# Fitting a Minibinder to a Virion Structural Protein

How does a binder cover a surface where greasy side chains lie among charged groups, tyrosine hydroxyls and exposed backbone? Burying nonpolar atoms is generally favorable, but polar atoms that lose their water need new partners. This site, on a virion structural protein from Caudoviricetes, poses that problem to a 90-residue minibinder.

Target sequence, possibly one domain of the protein: MKYVMFKKVHKELTQYVPIVFPNIIVHADMAKAMLAGPLAGFVVHSAGEVSPLDMKPHGESSTLNVKADLPDDERRLLMNDYGAMYE

Starting binder: HDTPEERRRKLREGLRIWFEAQIRLQENLHDSKAIQAILTEALKKIAKIAGDEELLKEGIEAVEANAGSDVKMYGAGFVFLIFLLLKIAQ

Structure prediction before any mutation:
Amino acid sequence: MKYVMFKKVHKELTQYVPIVFPNIIVHADMAKAMLAGPLAGFVVHSAGEVSPLDMKPHGESSTLNVKADLPDDERRLLMNDYGAMYE
Amino acid sequence: HDTPEERRRKLREGLRIWFEAQIRLQENLHDSKAIQAILTEALKKIAKIAGDEELLKEGIEAVEANAGSDVKMYGAGFVFLIFLLLKIAQ
């Protein structure tokens, strides 16, 4: 699977929202759809691939020109709680 | 009207449904009818949790309108699944 990690900065805190999706979707295309819709106001923080057996992030996205933000993205993926995931 | 505990329980259930749908989609990448059925089923289940029939209708229509392209069908379905999950989180 692929993932894109989106972020939005609020004054003192940063909200992270991970989106995990099938490999047939290009990273840049998923990011464009999310930023034009449900994640308007967010930016891309990081992206890469996710192992489907354990949800561990790795690698990079050449279409978004970003890498997985390790080790932090592993924690962010495990704590996937849209709206409460501030760091 | 949901308590913080009820909202969290609903969100965990919605995320479980969404994760299971992603696994099933990976197993069925070459079957457009299976892809549409999996996305539609996930939309129905998560929309029931969110209590939002309008978003469900819009999501179903978007998936159907894009059924000629597996990539577009995935994208349309995921956009509405994320809208529904964010509504549950509010």
């Amino acid at each position: 699977m692929k993932y894109v990690m989106f972020k939005k900065v609020h004054k003192e805190l940063t909200q992270y929202v991970p989106i995990v999706f099938p490999n047939i979707i290009v990273h840049a295309d998923m990011a464009k759809a999310m930023l034009a819709g449900p994640l308007a106001g967010f930016v891309v923080h990081s992206a890469g691939e996710v192992s489907p057996l354990d949800m561990k992030p790795h690698g990079e996205s050449s279409t978004l020109n970003v890498k997985a933000d390790l080790p932090d993205d592993e924690r962010r993926l495990l704590m996937n709680d849209y709206g409460a995931m501030y760091e | 009207h949901d308590t913080p505990e009820e909202r969290r329980r609903k969100l965990r259930e919605g995320l479980r449904i969404w994760f299971e749908a992603q696994i099933r989609l990976q197993e069925n990448l070459h079957d457009s009818k299976a892809i549409q059925a999996i996305l539609t089923e996930a939309l129905k289940k998560i929309a029931k949790i969110a209590g939002d029939e309008e978003l469900l209708k819009e999501g179903i229509e978007a998936v159907e309108a894009n059924a000629g392209s597996d990539v577009k069908m995935y994208g349309a379905g995921f956009v509405f699944l994320i809208f529904l999950l964010l509504k549950i989180a509010q």

All structures and binding outcomes here are computed, not measured in an experiment. Each candidate is made from the running best, initially the starting binder, and compared with it. Every swap is in the binder.

## 1. Q22F

Claim: the Q22F candidate and the running best bind about equally. True or false?

Result: False; predicted binding is worse. In helix 1, Gln22 touches target Met1 and Val20 and hydrogen-bonds to the Val20 backbone. Phenylalanine cannot make that bond, but the candidate has no reliable pose, so the cause is uncertain.

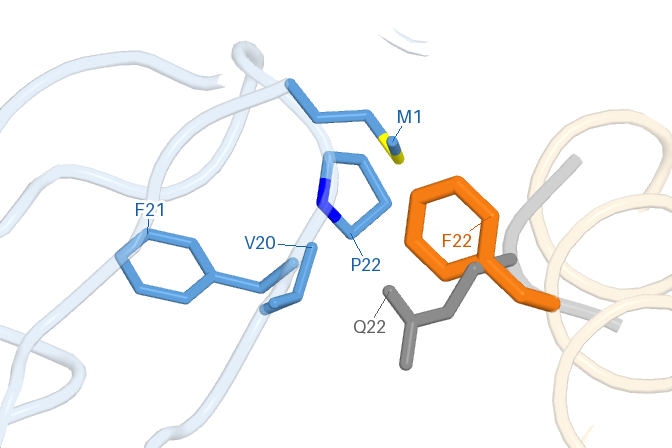
Q22F near target Met1, Val20, Phe21 and Pro22, with the old side chain gray, the new one orange and target residues blue. These views use one predicted model apiece and draw its polar contacts as dashes; a bond that most other predictions lack is treated as absent in the text.

## 2. W18V and L86M

Does the candidate with W18V and L86M bind less or more avidly than the running best?

Result: Less avidly, by prediction. Beforehand, Trp18 in helix 1 only grazes the target, while Leu86 in helix 4 rests on target Pro38 and Tyr82. The candidate cannot be placed confidently, and neither swap can be blamed alone.

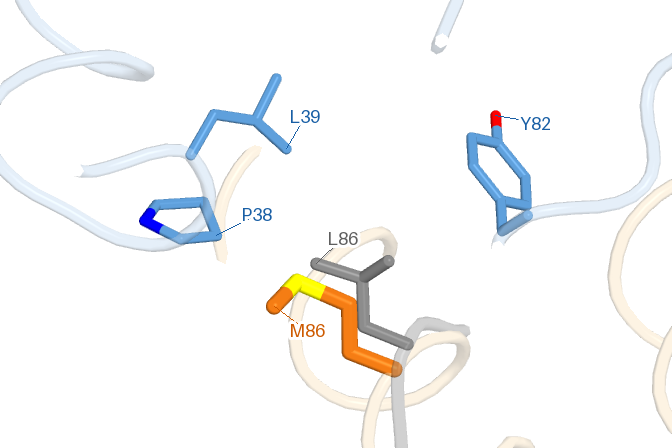
L86M, laid onto the earlier design's pose, beside target Pro38, Leu39 and Tyr82.

## 3. A89F

Is A89F worth synthesizing if the goal is tighter binding?

Result: No, it is predicted to bind worse. Ala89 in helix 4 sits against target Tyr82. A phenyl ring may crowd that spot, though there is no trustworthy pose to confirm it.

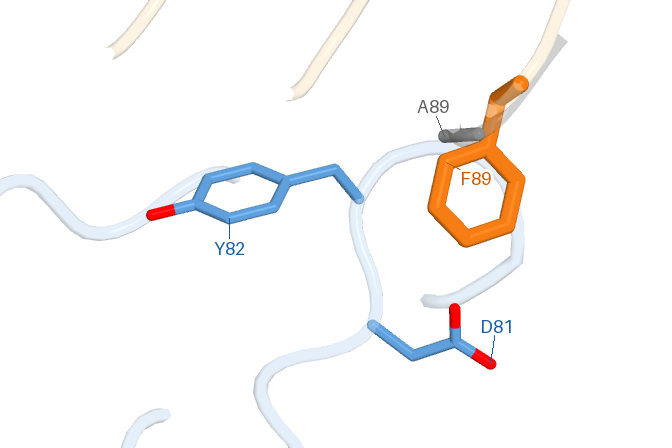
A89F, laid onto the earlier design's pose, beside target Asp81 and Tyr82.

## 4. Q22I

Claim: Q22I leaves binding about unchanged. True or false?

Result: True, as modelled. Isoleucine gives up the hydrogen bond to target Val20, still touches Met1 and Val20, and adds target Phe21 and Pro22. The extra packing may offset the lost bond. The running best keeps Gln22.

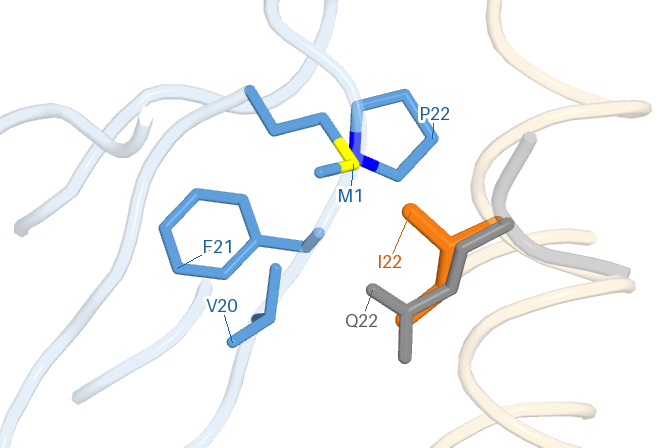
Q22I beside target Met1, Val20, Phe21 and Pro22.

## 5. L29Q and F78I

Do L29Q and F78I together make binding less or more avid?

Result: More avid in the prediction, and both carry forward. In a binder loop, Leu29 lies against target Pro22 and Ile24, whereas Gln29 only brushes Asn23 and Ile24. In helix 4, Ile78 retains phenylalanine's contact with target Met30 but not Phe21. Binder Gln26 gains a hydrogen bond to the target's Asn23 backbone, which may help, but neither swap is isolated.

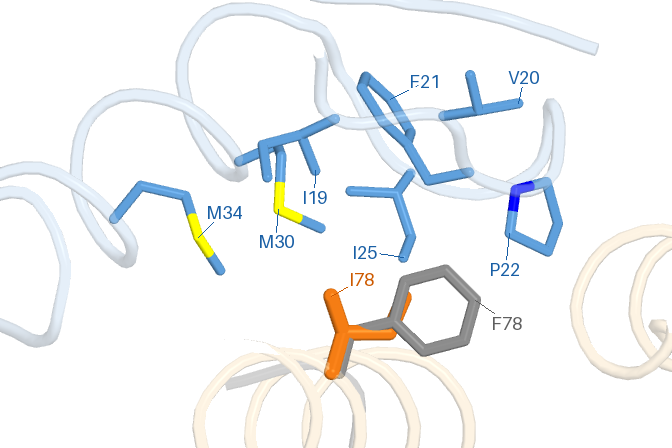
F78I with target Phe21, Met30 and their neighbors.

## 6. L15N

Is L15N worth making for tighter binding?

Result: Yes, predicted binding improves, and the swap is kept. Leu15 in helix 1 touches target Asn80 and Tyr82. Asparagine stays against Tyr82 and hydrogen-bonds to it, suggesting that a small amide suits this partly polar neighbor. Binder Gln22 also bonds to the target's Val20 backbone.

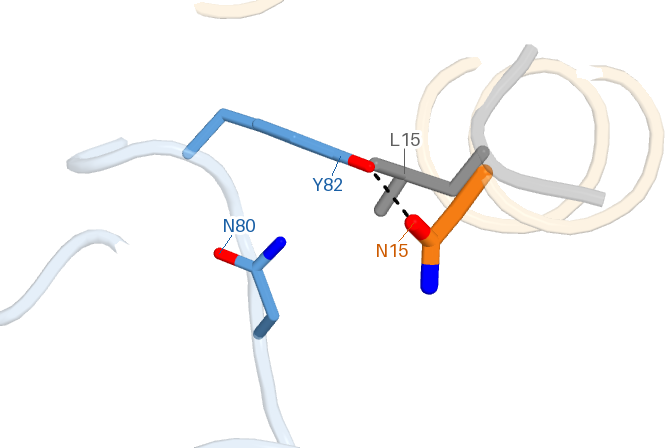
L15N beside target Asn80 and Tyr82.

## 7. N15Y

Claim: the N15Y candidate matches the running best. True or false?

Result: False; computed binding is worse. Tyrosine contacts target Asn80 and Tyr82 but trades the Tyr82 hydrogen bond for one to the target's Leu77 backbone. Binder Leu86 also loses target Tyr82, and binder Gln22 its backbone bond, so the larger ring may shift the fit.

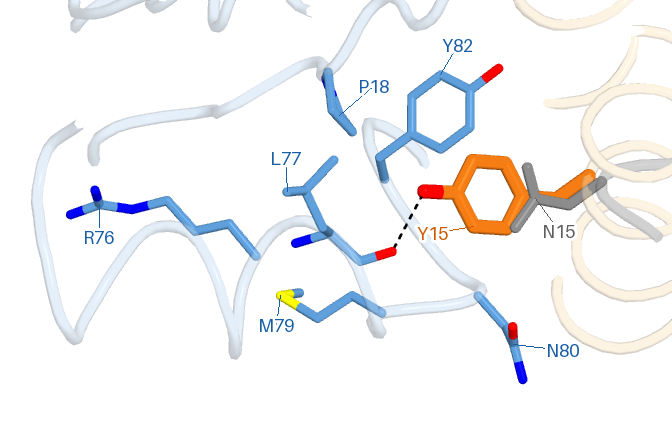
N15Y near target Leu77, Asn80 and Tyr82.

## 8. L86K

Would the L86K candidate bind less or more avidly?

Result: Less avidly, as modelled. Leu86 nestles among target Pro38, Leu39 and Tyr82. Lysine keeps only Pro38, adding a hydrogen bond to its backbone, while binder Ile82 loses target Met34. The bond apparently does not repay the lost packing.

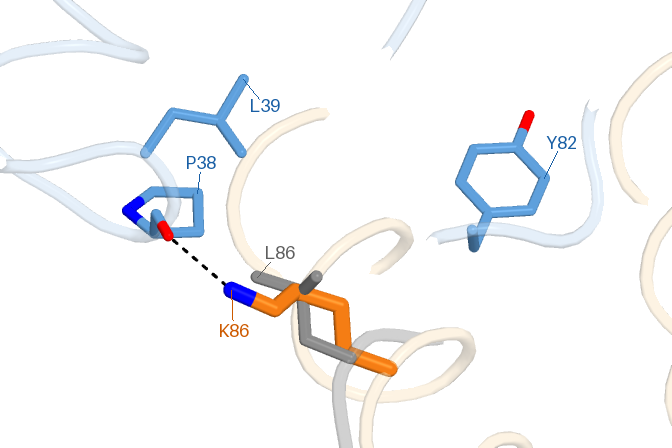
L86K beside target Pro38, Leu39 and Tyr82.

## 9. W18N

Does W18N merit synthesis if tighter binding is the aim?

Result: Yes, predicted binding is far better, making this the running best. Tryptophan skims target Val20 and Tyr82, and asparagine skims only Tyr82, so local contacts explain little. Removing the bulky ring may let helix 1 settle differently: binder Ile23 gains target Met1, and binder Gln26 gains target Pro22 and Asn23, although other contacts disappear.

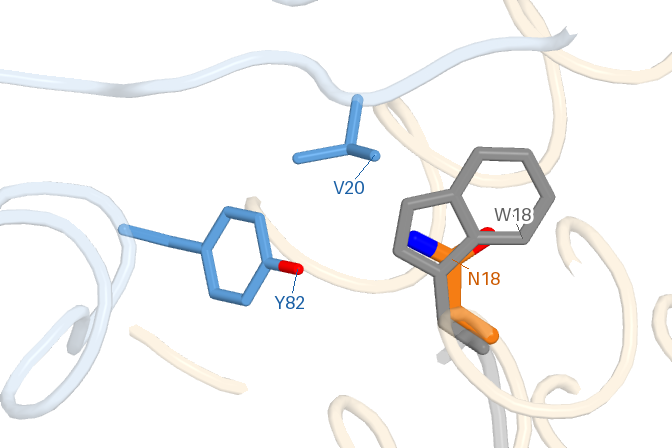
W18N near target Val20 and Tyr82.

## 10. L85N

Claim: L85N makes little difference to binding. True or false?

Result: False; the candidate is expected to bind worse. Both leucine and asparagine at this helix 4 position touch target Tyr82. The polar amide probably makes a poorer cover for the aromatic ring.

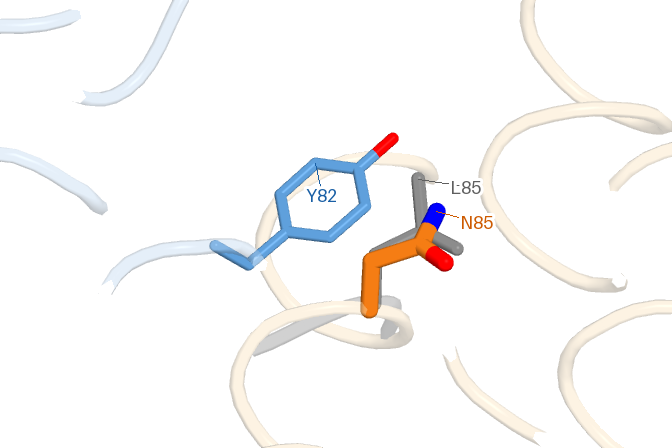
L85N beside target Tyr82.

## 11. L11A and L85K

With L11A and L85K, is binding less or more avid?

Result: Far less avid, by prediction. Leu11 in helix 1 leans on target Asp81, which alanine hardly reaches. Lys85 touches and hydrogen-bonds to target Tyr82, but binder Asn15 loses both its bond and its packing there. Disruption around Tyr82 may contribute, though the swaps' effects cannot be separated.

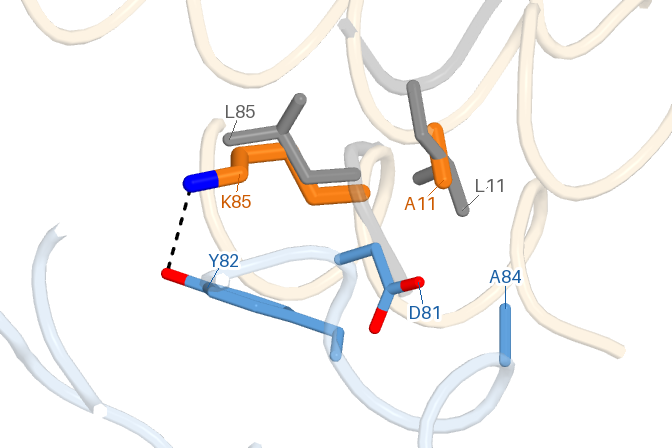
L11A and L85K near target Asp81, Tyr82 and Ala84.

## 12. F19L

For tighter binding, is F19L worth synthesizing?

Result: Yes, computed binding improves, and Leu19 carries forward. Phe19 in helix 1 contacts target Met1, Val20 and Met55, while leucine keeps only Val20. The benefit may be indirect, since binder Leu11 and Ala89 gain target Tyr82, and binder Leu86 regains target Leu39.

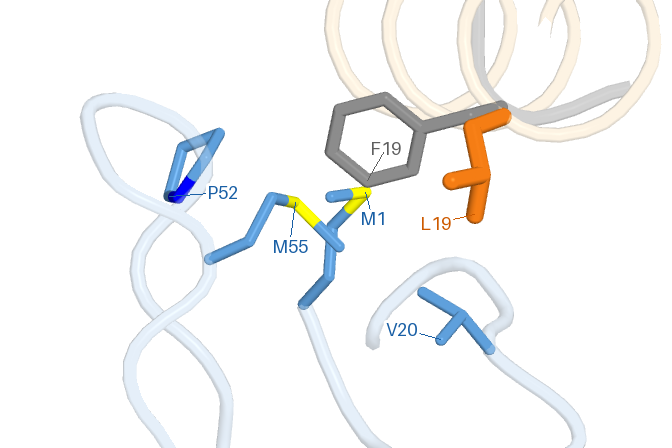
F19L near target Met1, Val20, Pro52 and Met55.

## 13. L19D

Claim: the L19D candidate binds about as well as the running best. True or false?

Result: False; predicted binding is far worse. Aspartate meets target Met55 in place of Val20, and the new contacts of binder Leu11 and Leu86 vanish. Stripping water from a carboxylate beside these nonpolar residues is probably costly.

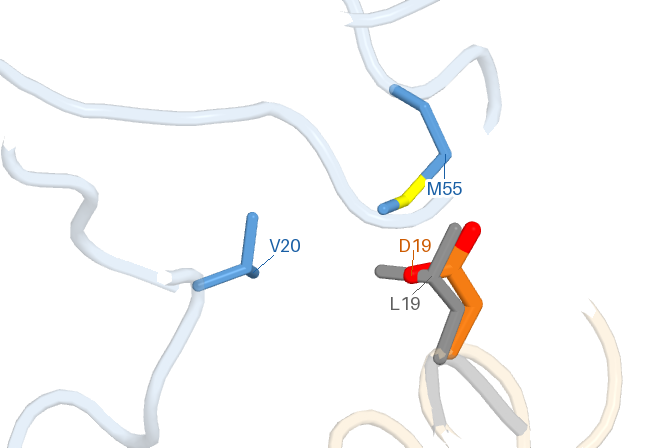
L19D beside target Val20 and Met55.

## 14. L85V

Does L85V make the binder hold the target less or more avidly?

Result: Less avidly, in the model. Valine, like leucine, touches target Tyr82, but binder Asn15 loses its hydrogen bond there. A new salt bridge from binder Arg8 to target Glu87 apparently does not compensate. Position 85 seems to need leucine's reach as well as its nonpolar character.

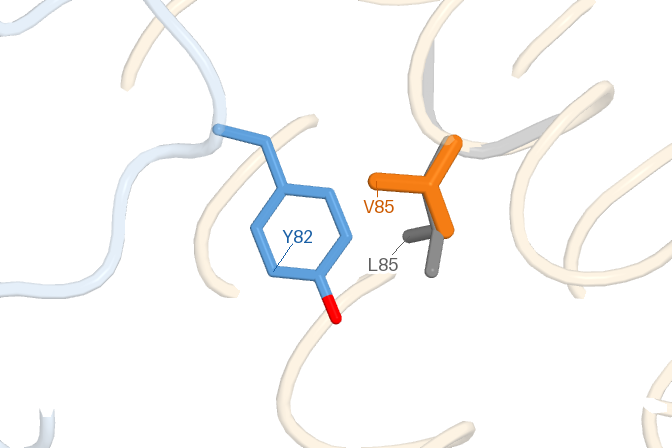
L85V beside target Tyr82.

## 15. V71F and G75I

Is the candidate combining V71F and G75I worth making for higher affinity?

Result: Yes, it is predicted to bind better, and both helix 4 swaps stay. Position 71 exchanges target Ile24 for Asp29, and Ile75 reaches target Ala33 where glycine has no steady contact. Added surface and a more stable helix are plausible reasons, but the credit belongs to the pair.

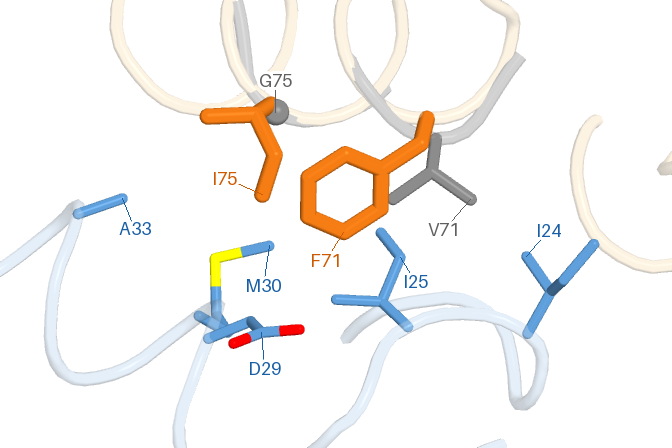
G75I and V71F near target Ile24, Asp29 and Ala33.

## 16. I82T

Claim: binding is about the same with I82T. True or false?

Result: False; modelled binding is worse. In helix 4, threonine retains isoleucine's contacts with target Ile19, Met34 and Pro38, though binder Val79 loses target Met34. A hydroxyl probably fits poorly in this greasy patch.

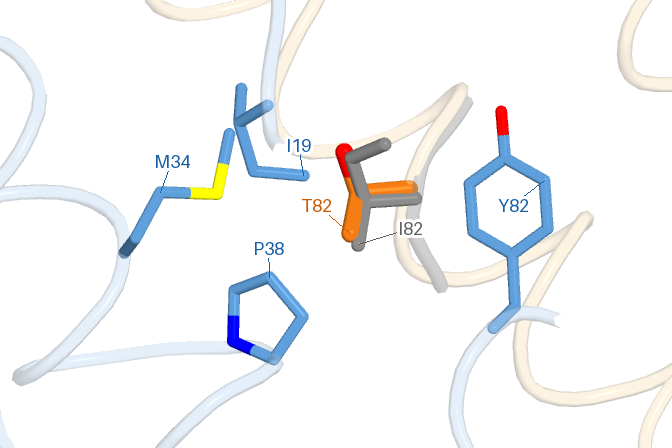
I82T among target Ile19, Met34, Pro38 and Tyr82.

## 17. P4V, L19Y, Y74L and L86R

Does combining P4V, L19Y, Y74L and L86R give less or more avid binding?

Result: More avid, as predicted, and all four carry forward. In helix 1, Val4 touches target Tyr86 as proline does. Tyr19 keeps leucine's contacts with target Val20 and Met55, adding hydrogen bonds to Asn80 and the Leu77 backbone.

In helix 4, Leu74 retains target Ile25 but drops Pro22 and Ile24. Arg86 leaves target Pro38, lies against Leu39 and Phe42, and hydrogen-bonds to the Tyr82 backbone. Arginine's length can serve both packing and bonding, but no single swap can claim the gain.

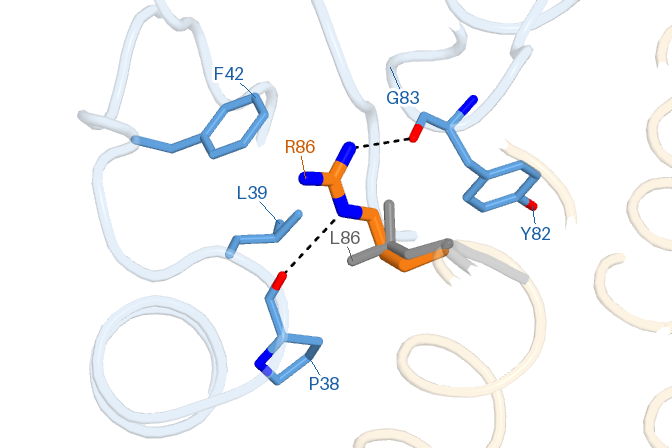
L86R near target Pro38, Leu39, Phe42 and Tyr82.

## 18. V4P and Y19L

Are the paired reversals V4P and Y19L worth synthesizing for tighter binding?

Result: Probably not; predicted binding looks unchanged, and the running best stands. Pro4 has no steady hold on target Tyr86. Leu19 keeps target Val20 and Met55 but loses tyrosine's hydrogen bonds. This suggests that the preceding gain owes more to Y74L, L86R or both.

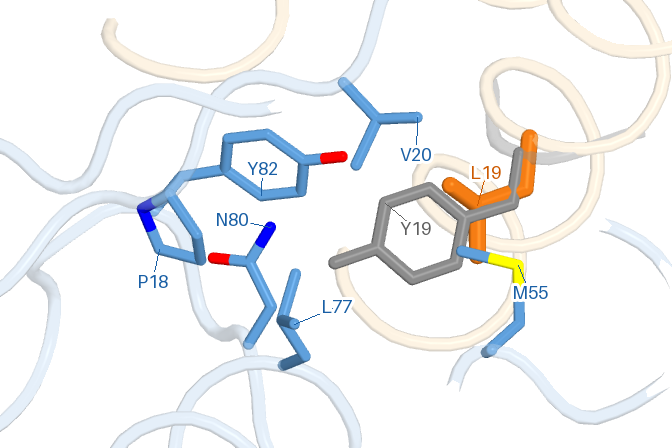
Y19L near target Val20, Met55, Leu77 and Asn80.

## What this target wants

Candidate 17 is the overall best, with a confidently modelled interface and far better predicted binding than the start.

Final binder: HDTVEERRRKLREGNRINYEAQIRLQENQHDSKAIQAILTEALKKIAKIAGDEELLKEGIEAVEANAGSDFKMLIAGIVFLIFLLRKIAQ

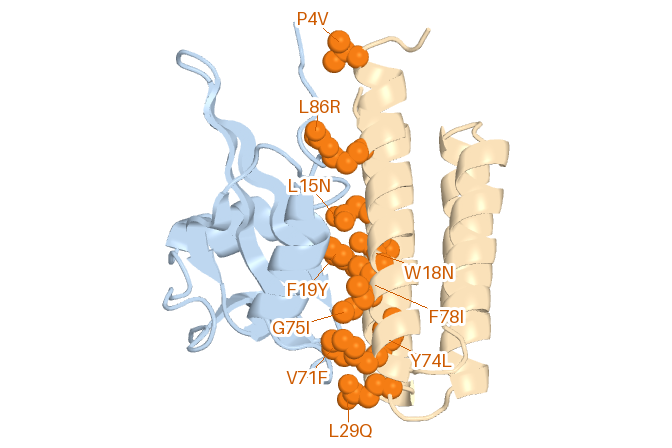
The whole final complex, with the target pale blue, the binder pale orange and side chains that differ from the start as orange spheres.

The predictions favor an interface carried by binder helices 1 and 4. Around target Tyr82, they prefer small hydrogen-bonding amides at binder positions 15 and 18, leucine at 85 and alanine at 89. Nonpolar target patches suit isoleucine at 82 and leucine or tyrosine at 19, while position 22 accepts glutamine or isoleucine. Binder Gln29, Phe71, Leu74, Ile75, Ile78 and Arg86 are supported only in combinations.

The predictions disfavor aromatic bulk at binder positions 15, 18, 22 and 89, aspartate at 19, threonine at 82, shorter or polar side chains at 85, and lysine at 86. A new hydrogen bond is no guarantee of better predicted binding when nearby packing is lost.